Reviewing a minibinder against a DUF465 domain-containing protein

The target is a DUF465 domain-containing protein from Hyphomicrobiales, and the sequence used here may be a single domain of it.

Target sequence: MSIPHELSLEFPESWGAIEQLMLFDAVFCDLATAYQEINRRIFRIETLEEPAEPDVLADLKRHRSQLKNEIAAAIAATRCAVA

The starting design is an 88-residue helical minibinder: PSEPVRRVLEALEMLAAGLRGSRSPDDREMYRSARAVLDWLRRAGPADADELDDAFDEAVRRLRVPRKPAKRLAPIVEFVAETALLQQ

Here is the predicted structure of the unmutated complex.
Amino acid sequence: MSIPHELSLEFPESWGAIEQLMLFDAVFCDLATAYQEINRRIFRIETLEEPAEPDVLADLKRHRSQLKNEIAAAIAATRCAVA
Amino acid sequence: PSEPVRRVLEALEMLAAGLRGSRSPDDREMYRSARAVLDWLRRAGPADADELDDAFDEAVRRLRVPRKPAKRLAPIVEFVAETALLQQ
């Protein structure tokens, strides 16, 4: 089963950094989990397995984007901190 | 075992190693949970990612892994297995 917008697909050049953050940064792991939960809910709504009003779906997509930006920032901060 | 299985076992070993010796009660609970799930998966011997997913779910249920460790372990297992599959 292929769900679009999964973290592995959104960050194809950062899998190593994401794995390390998930293993050793509990706050990041919470962030990644929240992203996954929202993405799976959007998928259920878009595949008609869960009903939702159009504005609810739009808000969920906005929240997913916000979480993605936070994840991207955490990845970027890891690269700076390694130096 | 297949690459996804090897990669997940390696990741769980790294997690447990990083938590070993911590005095934090949350880290001790996480360590015990990771150790128990890792040992379960090694005994179950899943051959591929589908069997791994089933074995992980069984481990969480049968070992009564606490909610917080289970929520931490699940995305690690999922992400590592998924990326290993994509690299094949």
């Amino acid at each position: 089963m292929s769900i679009p917008h999964e973290l592995s697909l959104e960050f194809p050049e950062s899998w190593g950094a994401i794995e390390q953050l998930m293993l050793f940064d509990a706050v990041f792991c919470d962030l990644a989990t929240a992203y996954q939960e929202i993405n799976r809910r959007i998928f259920r709504i878009e595949t008609l397995e869960e009903p939702a009003e159009p504005d609810v779906l739009a808000d969920l997509k906005r929240h997913r984007s916000q979480l993605k930006n936070e994840i991207a920032a955490a990845i970027a901060a890891t690269r700076c901190a390694v130096a | 075992p297949s690459e996804p299985v090897r990669r997940v076992l390696e990741a769980l070993e790294m997690l447990a190693a990083g938590l070993r010796g911590s005095r934090s009660p949350d880290d001790r609970e996480m360590y015990r949970s990771a150790r128990a799930v890792l040992d379960w998966l090694r005994r179950a011997g899943p051959a591929d990612a589908d069997e791994l997913d089933d074995a992980f779910d069984e481990a969480v249920r049968r070992l009564r892994v606490p909610r917080k460790p289970a929520k931490r372990l699940a995305p690690i297992v999922e992400f590592v297995a998924e990326t290993a599959l994509l690299q094949q």

The site is mostly helical, running from E6 to R40 of the target. It includes the hydrophobic W15, I18, M22 and L23, along with the polar or charged E19, D30, T33, Q36 and E37. The binder faces it with helices 1 and 4. All structures and binding outcomes here are computer predictions, not measurements. Each variant is compared with the current lead, initially the starting design.

The first substitution is K71->R in binder helix 4, where the lysine only grazes target T33. It is computed to be neutral. The arginine forms a salt bridge with target E37, but this exposed charge pair seems to add little, and the lysine stays.

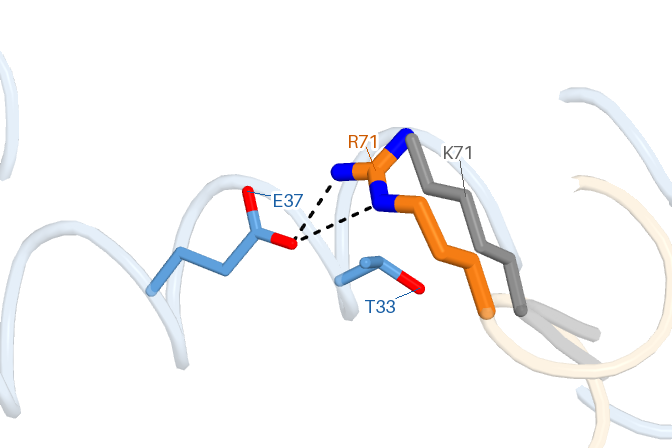
K71->R beside target T33 and E37, with the old side chain in gray, the new one in orange and target residues in blue. In every panel, a dashed line is a polar contact in that particular model; the text counts only contacts that most of the models share.

T83->D changes a threonine further along helix 4 that rests against target W15. The result is computed to be strongly unfavorable, and the binder can no longer be placed on the target with confidence. A likely cause is the cost of holding a carboxylate against an aromatic ring, where threonine offers a methyl group.

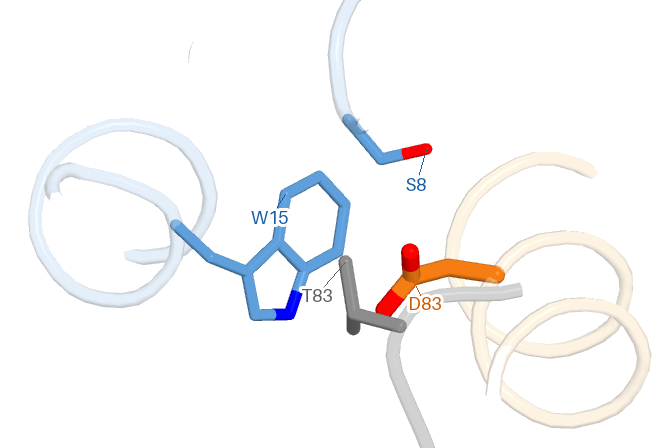
T83->D with target S8 and W15.

K71->W puts a large aromatic in place of the lysine at the edge of target T33. This is computed to be unfavorable. The tryptophan lies against target T33 and E37, while binder P75 gains contact with T33 and binder I76 with target C29. The added contacts do not explain the loss, though a flexible positive side chain may suit this acidic neighborhood better.

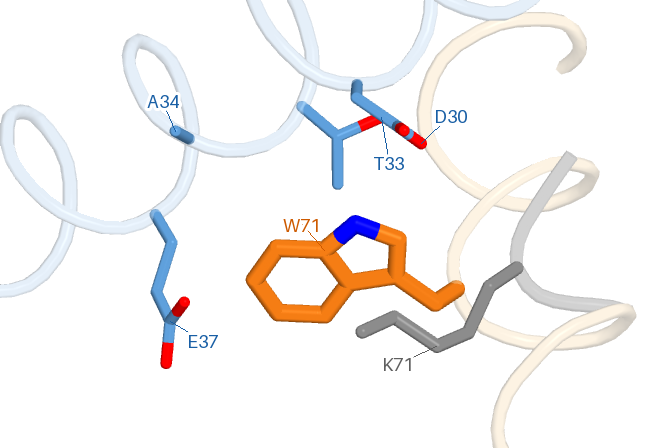
K71->W with target D30, T33, A34 and E37.

T83->P again replaces the binder threonine next to target W15. It is computed to be highly unfavorable, with no reliable bound arrangement. Proline lacks the backbone hydrogen that a helix needs, so it probably distorts the stretch of helix 4 that covers W15.

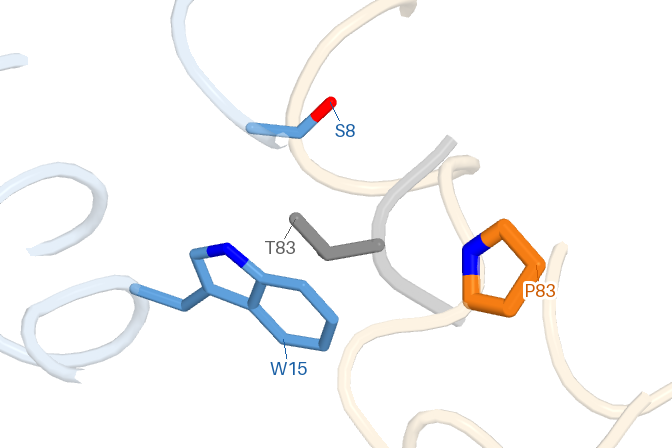
T83->P, laid onto the earlier design's pose, with target S8 and W15.

P75->A alters a proline in helix 4 that only brushes target M22, C29 and T33. The substitution is computed to be favorable, and this variant becomes the current lead. The alanine sits against target T33, and its backbone hydrogen-bonds to target Q36. Binder M14 now reaches target F24, binder K71 forms a salt bridge with target E37, and binder E78 trades its hydrogen bond to Q36 for a packing contact. A small side chain on a more regular helix plausibly lets the binder settle closer.

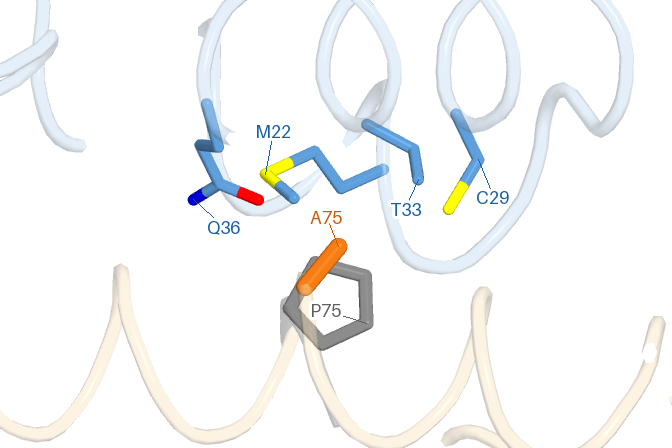
P75->A with target M22, C29, T33 and Q36.

F79->L targets the middle of helix 4, where the binder's phenylalanine is surrounded by target L7, S8, W15, I18, E19 and M22. Its effect is computed to be strongly unfavorable. Leucine keeps I18, E19 and M22 but misses L7, S8 and W15. Hydrophobicity alone is apparently not enough, as the pocket seems to need the reach and flat face of the ring.

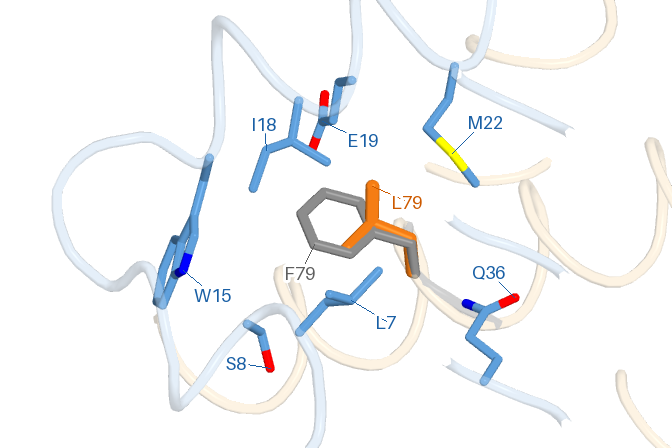
F79->L among target L7, S8, W15, I18, E19, M22 and Q36.

R62->E reverses a charge in binder helix 3, at a position with no lasting contact with the target. The change is computed to be neutral and is not kept. The glutamate is equally out of reach, and a contact that appears between binder E82 and target S8 brings no evident benefit.

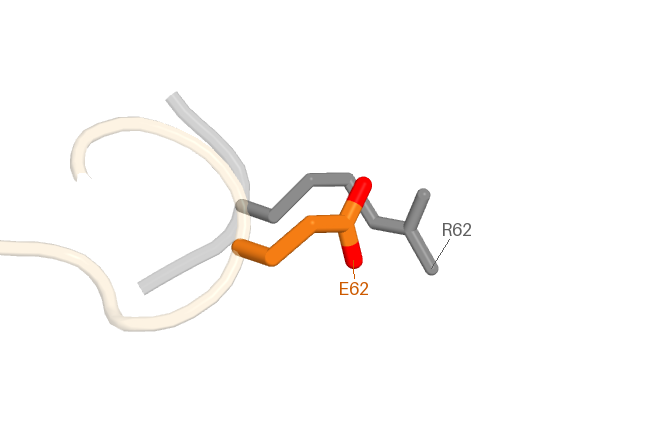
R62->E, with no target residue close enough to be drawn.

T83->L offers target W15 a larger, purely hydrophobic neighbor in place of the binder threonine. It is computed to be unfavorable. Leucine still touches W15, but binder F79 loses its own contact with that ring, and binder E78 comes away from target Q36. The extra bulk may push the helix off the surface slightly.

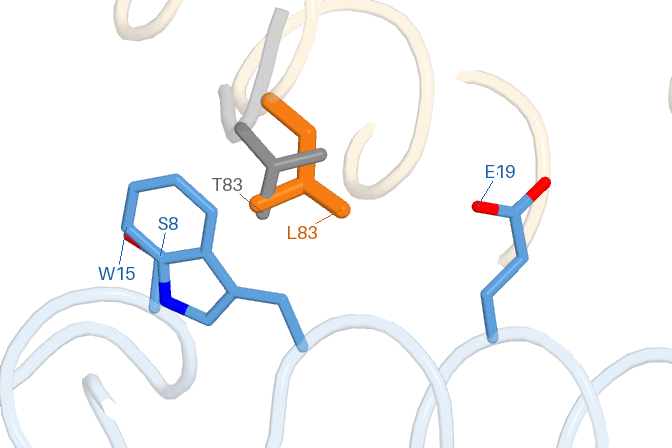
T83->L with target S8, W15 and E19.

R42->N lies in binder helix 2, where the arginine has no persistent partner on the target. This variant is computed to be about level with the current lead, which stays. The asparagine finds no partner either, so the position probably matters little to recognition, although binder E82 again picks up target S8.

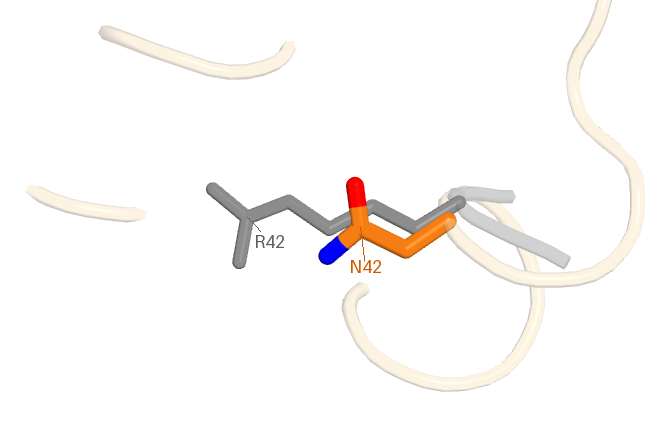
R42->N, with no target residue near enough to show.

T83->Y places an aromatic ring where the binder threonine meets target W15. The outcome is computed to be very unfavorable. Tyrosine contacts target S8 as well as W15, but two turns back, binder A75 loses both target T33 and its hydrogen bond to target Q36. As with leucine, a larger residue here appears to disturb the seating of helix 4.

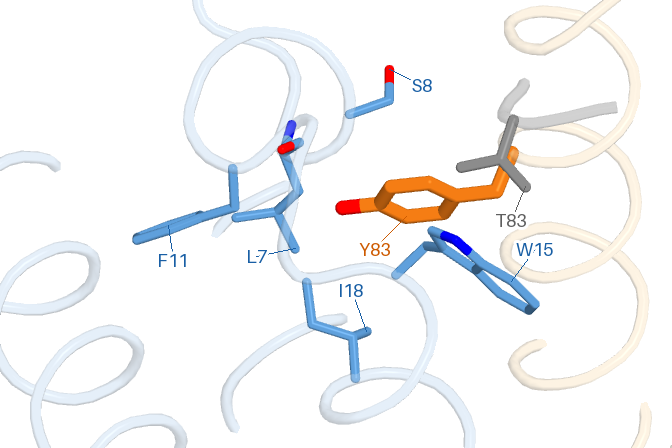
T83->Y with target L7, S8, F11, W15 and I18.

R72->W replaces a helix 4 arginine that hydrogen-bonds to the backbone of target L23 and lies along target A26 and C29. It is computed to be unfavorable. Tryptophan keeps A26 and C29, and both touches and hydrogen-bonds to target D30, but the bond to L23 is gone. Binder E78 and E82 also lose contacts, with target Q36 and E6 respectively. The rigid, neutral ring is probably a poorer match for this acidic patch than a long positive side chain.

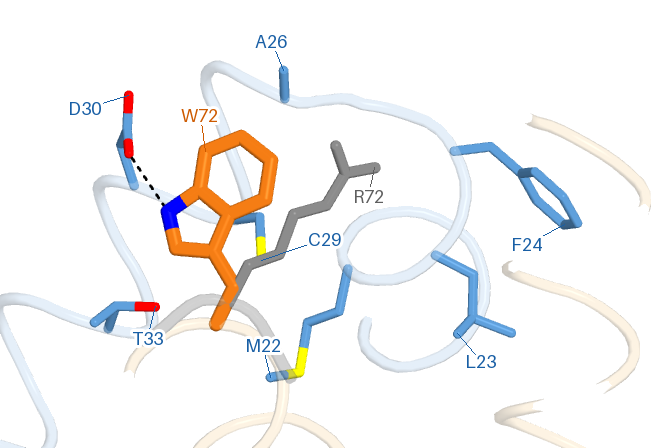
R72->W with target M22, L23, F24, A26, C29, D30 and T33.

I76->Y changes the helix 4 isoleucine that nestles against target M22, L23 and C29. This one is computed to be strongly unfavorable. Tyrosine keeps M22 and L23 and exchanges C29 for target E19. Binder L86 gains target L9, but binder M14 loses target L23 and F24, and binder A75 loses its hydrogen bond to target Q36. The ring seems too large for the space, shifting both contact helices.

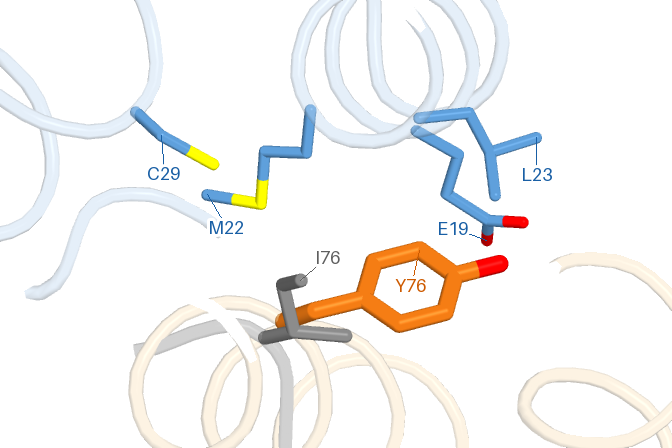
I76->Y with target E19, M22, L23 and C29.

L15->V shortens a leucine in binder helix 1 that leans on target L23. The change is computed to be favorable, and the variant, which also carries P75->A, becomes the current lead. Valine still touches L23, while binder R72 leaves target A26 and forms a salt bridge with target D30. The smaller side chain may allow a closer fit around L23, though the contacts do not show how it brings about the distant change.

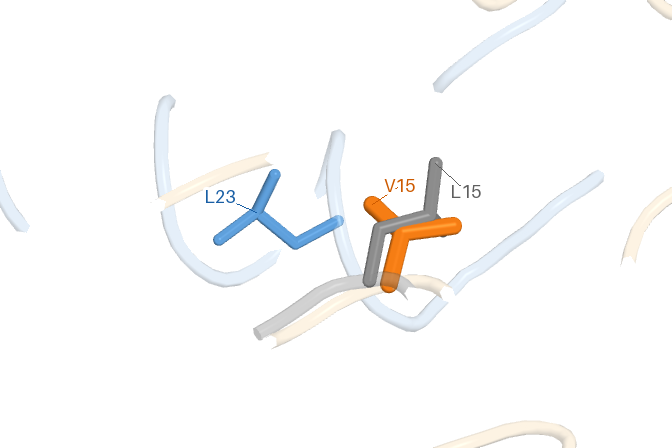
L15->V beside target L23.

E78->A removes a helix 4 glutamate that forms a salt bridge with target R40, touches target Q36 and sits near the like-charged target E6. The effect is computed to be neutral, so the glutamate stays. Alanine makes only glancing contact with Q36 and R40. Losing the attraction to R40 may be offset by losing the repulsion from E6.

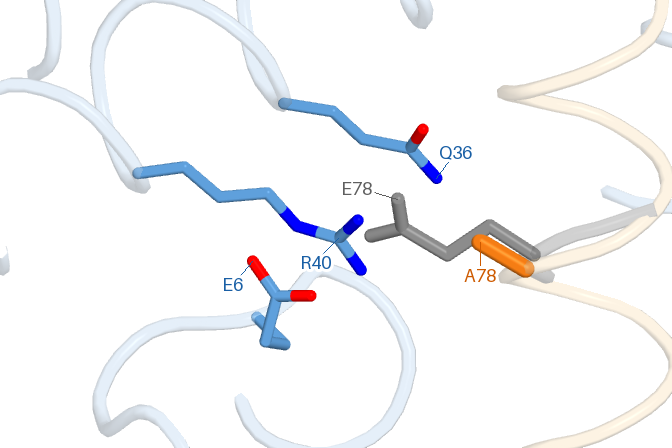
E78->A with target E6, Q36 and R40.

A75->N enlarges the binder alanine that touches target T33 and bonds through its backbone to target Q36. It is computed to be strongly unfavorable. Asparagine hydrogen-bonds to T33, but the backbone bond is lost. Binder K71 no longer lies against target E37, binder I76 leaves target C29, and binder R72 gives up its salt bridge with target D30 to return to L23 and A26. A hydrogen bond from binder E78 to Q36 does not compensate. There is probably too little room here for an amide side chain.

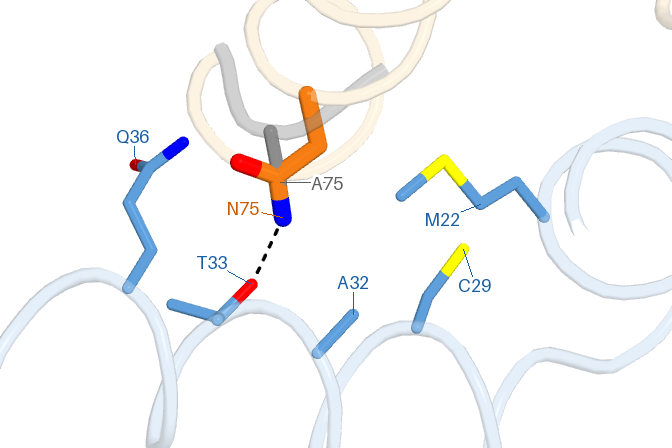
A75->N with target M22, C29, A32, T33 and Q36.

E78->W puts a bulky ring in place of the binder glutamate among target E6, Q36 and R40. This substitution is computed to be neutral and is not carried forward. Tryptophan hydrogen-bonds to E6 and lies against R40. With alanine and tryptophan both tolerated, the position looks like an open edge of the interface.

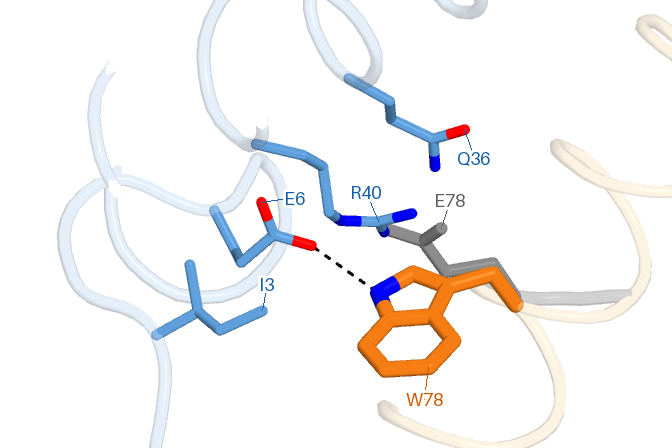
E78->W with target I3, E6, Q36 and R40.

A75->S adds a hydroxyl to the binder alanine facing target T33 and Q36. It is computed to be on a par with the current lead, which keeps its alanine. Serine stays against T33 and hydrogen-bonds to both T33 and Q36, while binder E78 loses its contact with Q36. Set beside asparagine, this suggests that size matters more here than polarity.

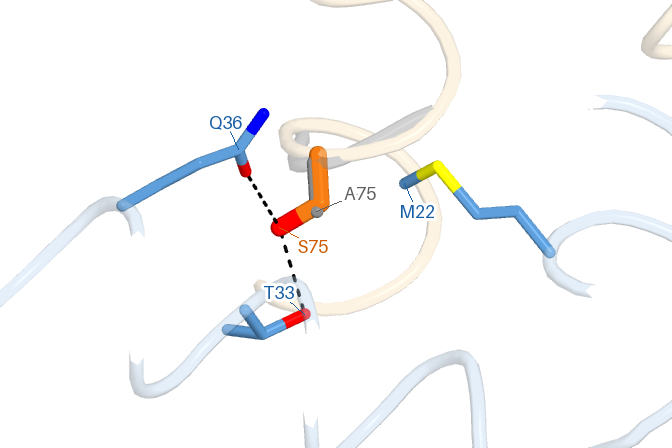
A75->S with target M22, T33 and Q36.

A11->K introduces a long, charged side chain in binder helix 1, where the alanine touches target L23. The result is computed to be highly unfavorable. Lysine keeps L23 and reaches target E19, forming a salt bridge. Binder R72 regains target A26, and binder K71 loses its packing against target E37. Crowding or partly burying a charge beside L23 likely costs more than the salt bridge returns.

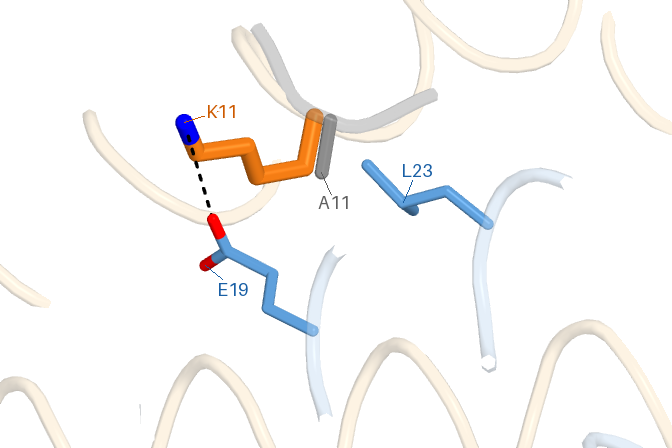
A11->K with target E19 and L23.

The best design overall carries P75->A and L15->V. It is predicted to bind better than the starting design, with a confidently modelled interface.

Final sequence: PSEPVRRVLEALEMVAAGLRGSRSPDDREMYRSARAVLDWLRRAGPADADELDDAFDEAVRRLRVPRKPAKRLAAIVEFVAETALLQQ

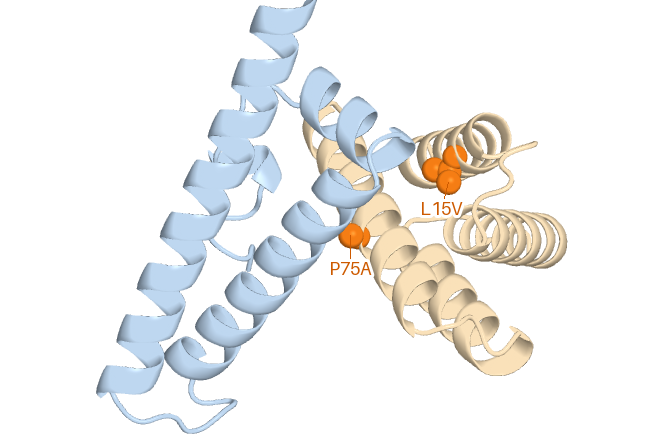
The final complex, with the target in pale blue, the binder in pale orange and the side chains that differ from the start as orange spheres.

For this target, the predictions favor a closely seated helix 4, with helix 1 covering target L23. At the center, they prefer phenylalanine at binder position 79 to fill the pocket by target W15, I18 and M22, and a compact hydrophobe such as isoleucine at 76. The flanking binder positions do best when small: alanine or serine at 75, threonine at 83, and alanine at 11 and valine at 15 against L23. Long positive side chains suit binder positions 71 and 72, opposite target E37 and D30. Binder position 78 is permissive, and the changes tried at 42 and 62 make no computed difference.

The predictions argue against proline at binder positions 75 and 83, added bulk at 11, 75, 76 or 83, a charge against target W15 or L23, tryptophan at 71 or 72, and shrinking F79 to leucine. A new salt bridge or hydrogen bond is not enough by itself, and the modelled binding depends more on preserving the fit of the whole contact surface.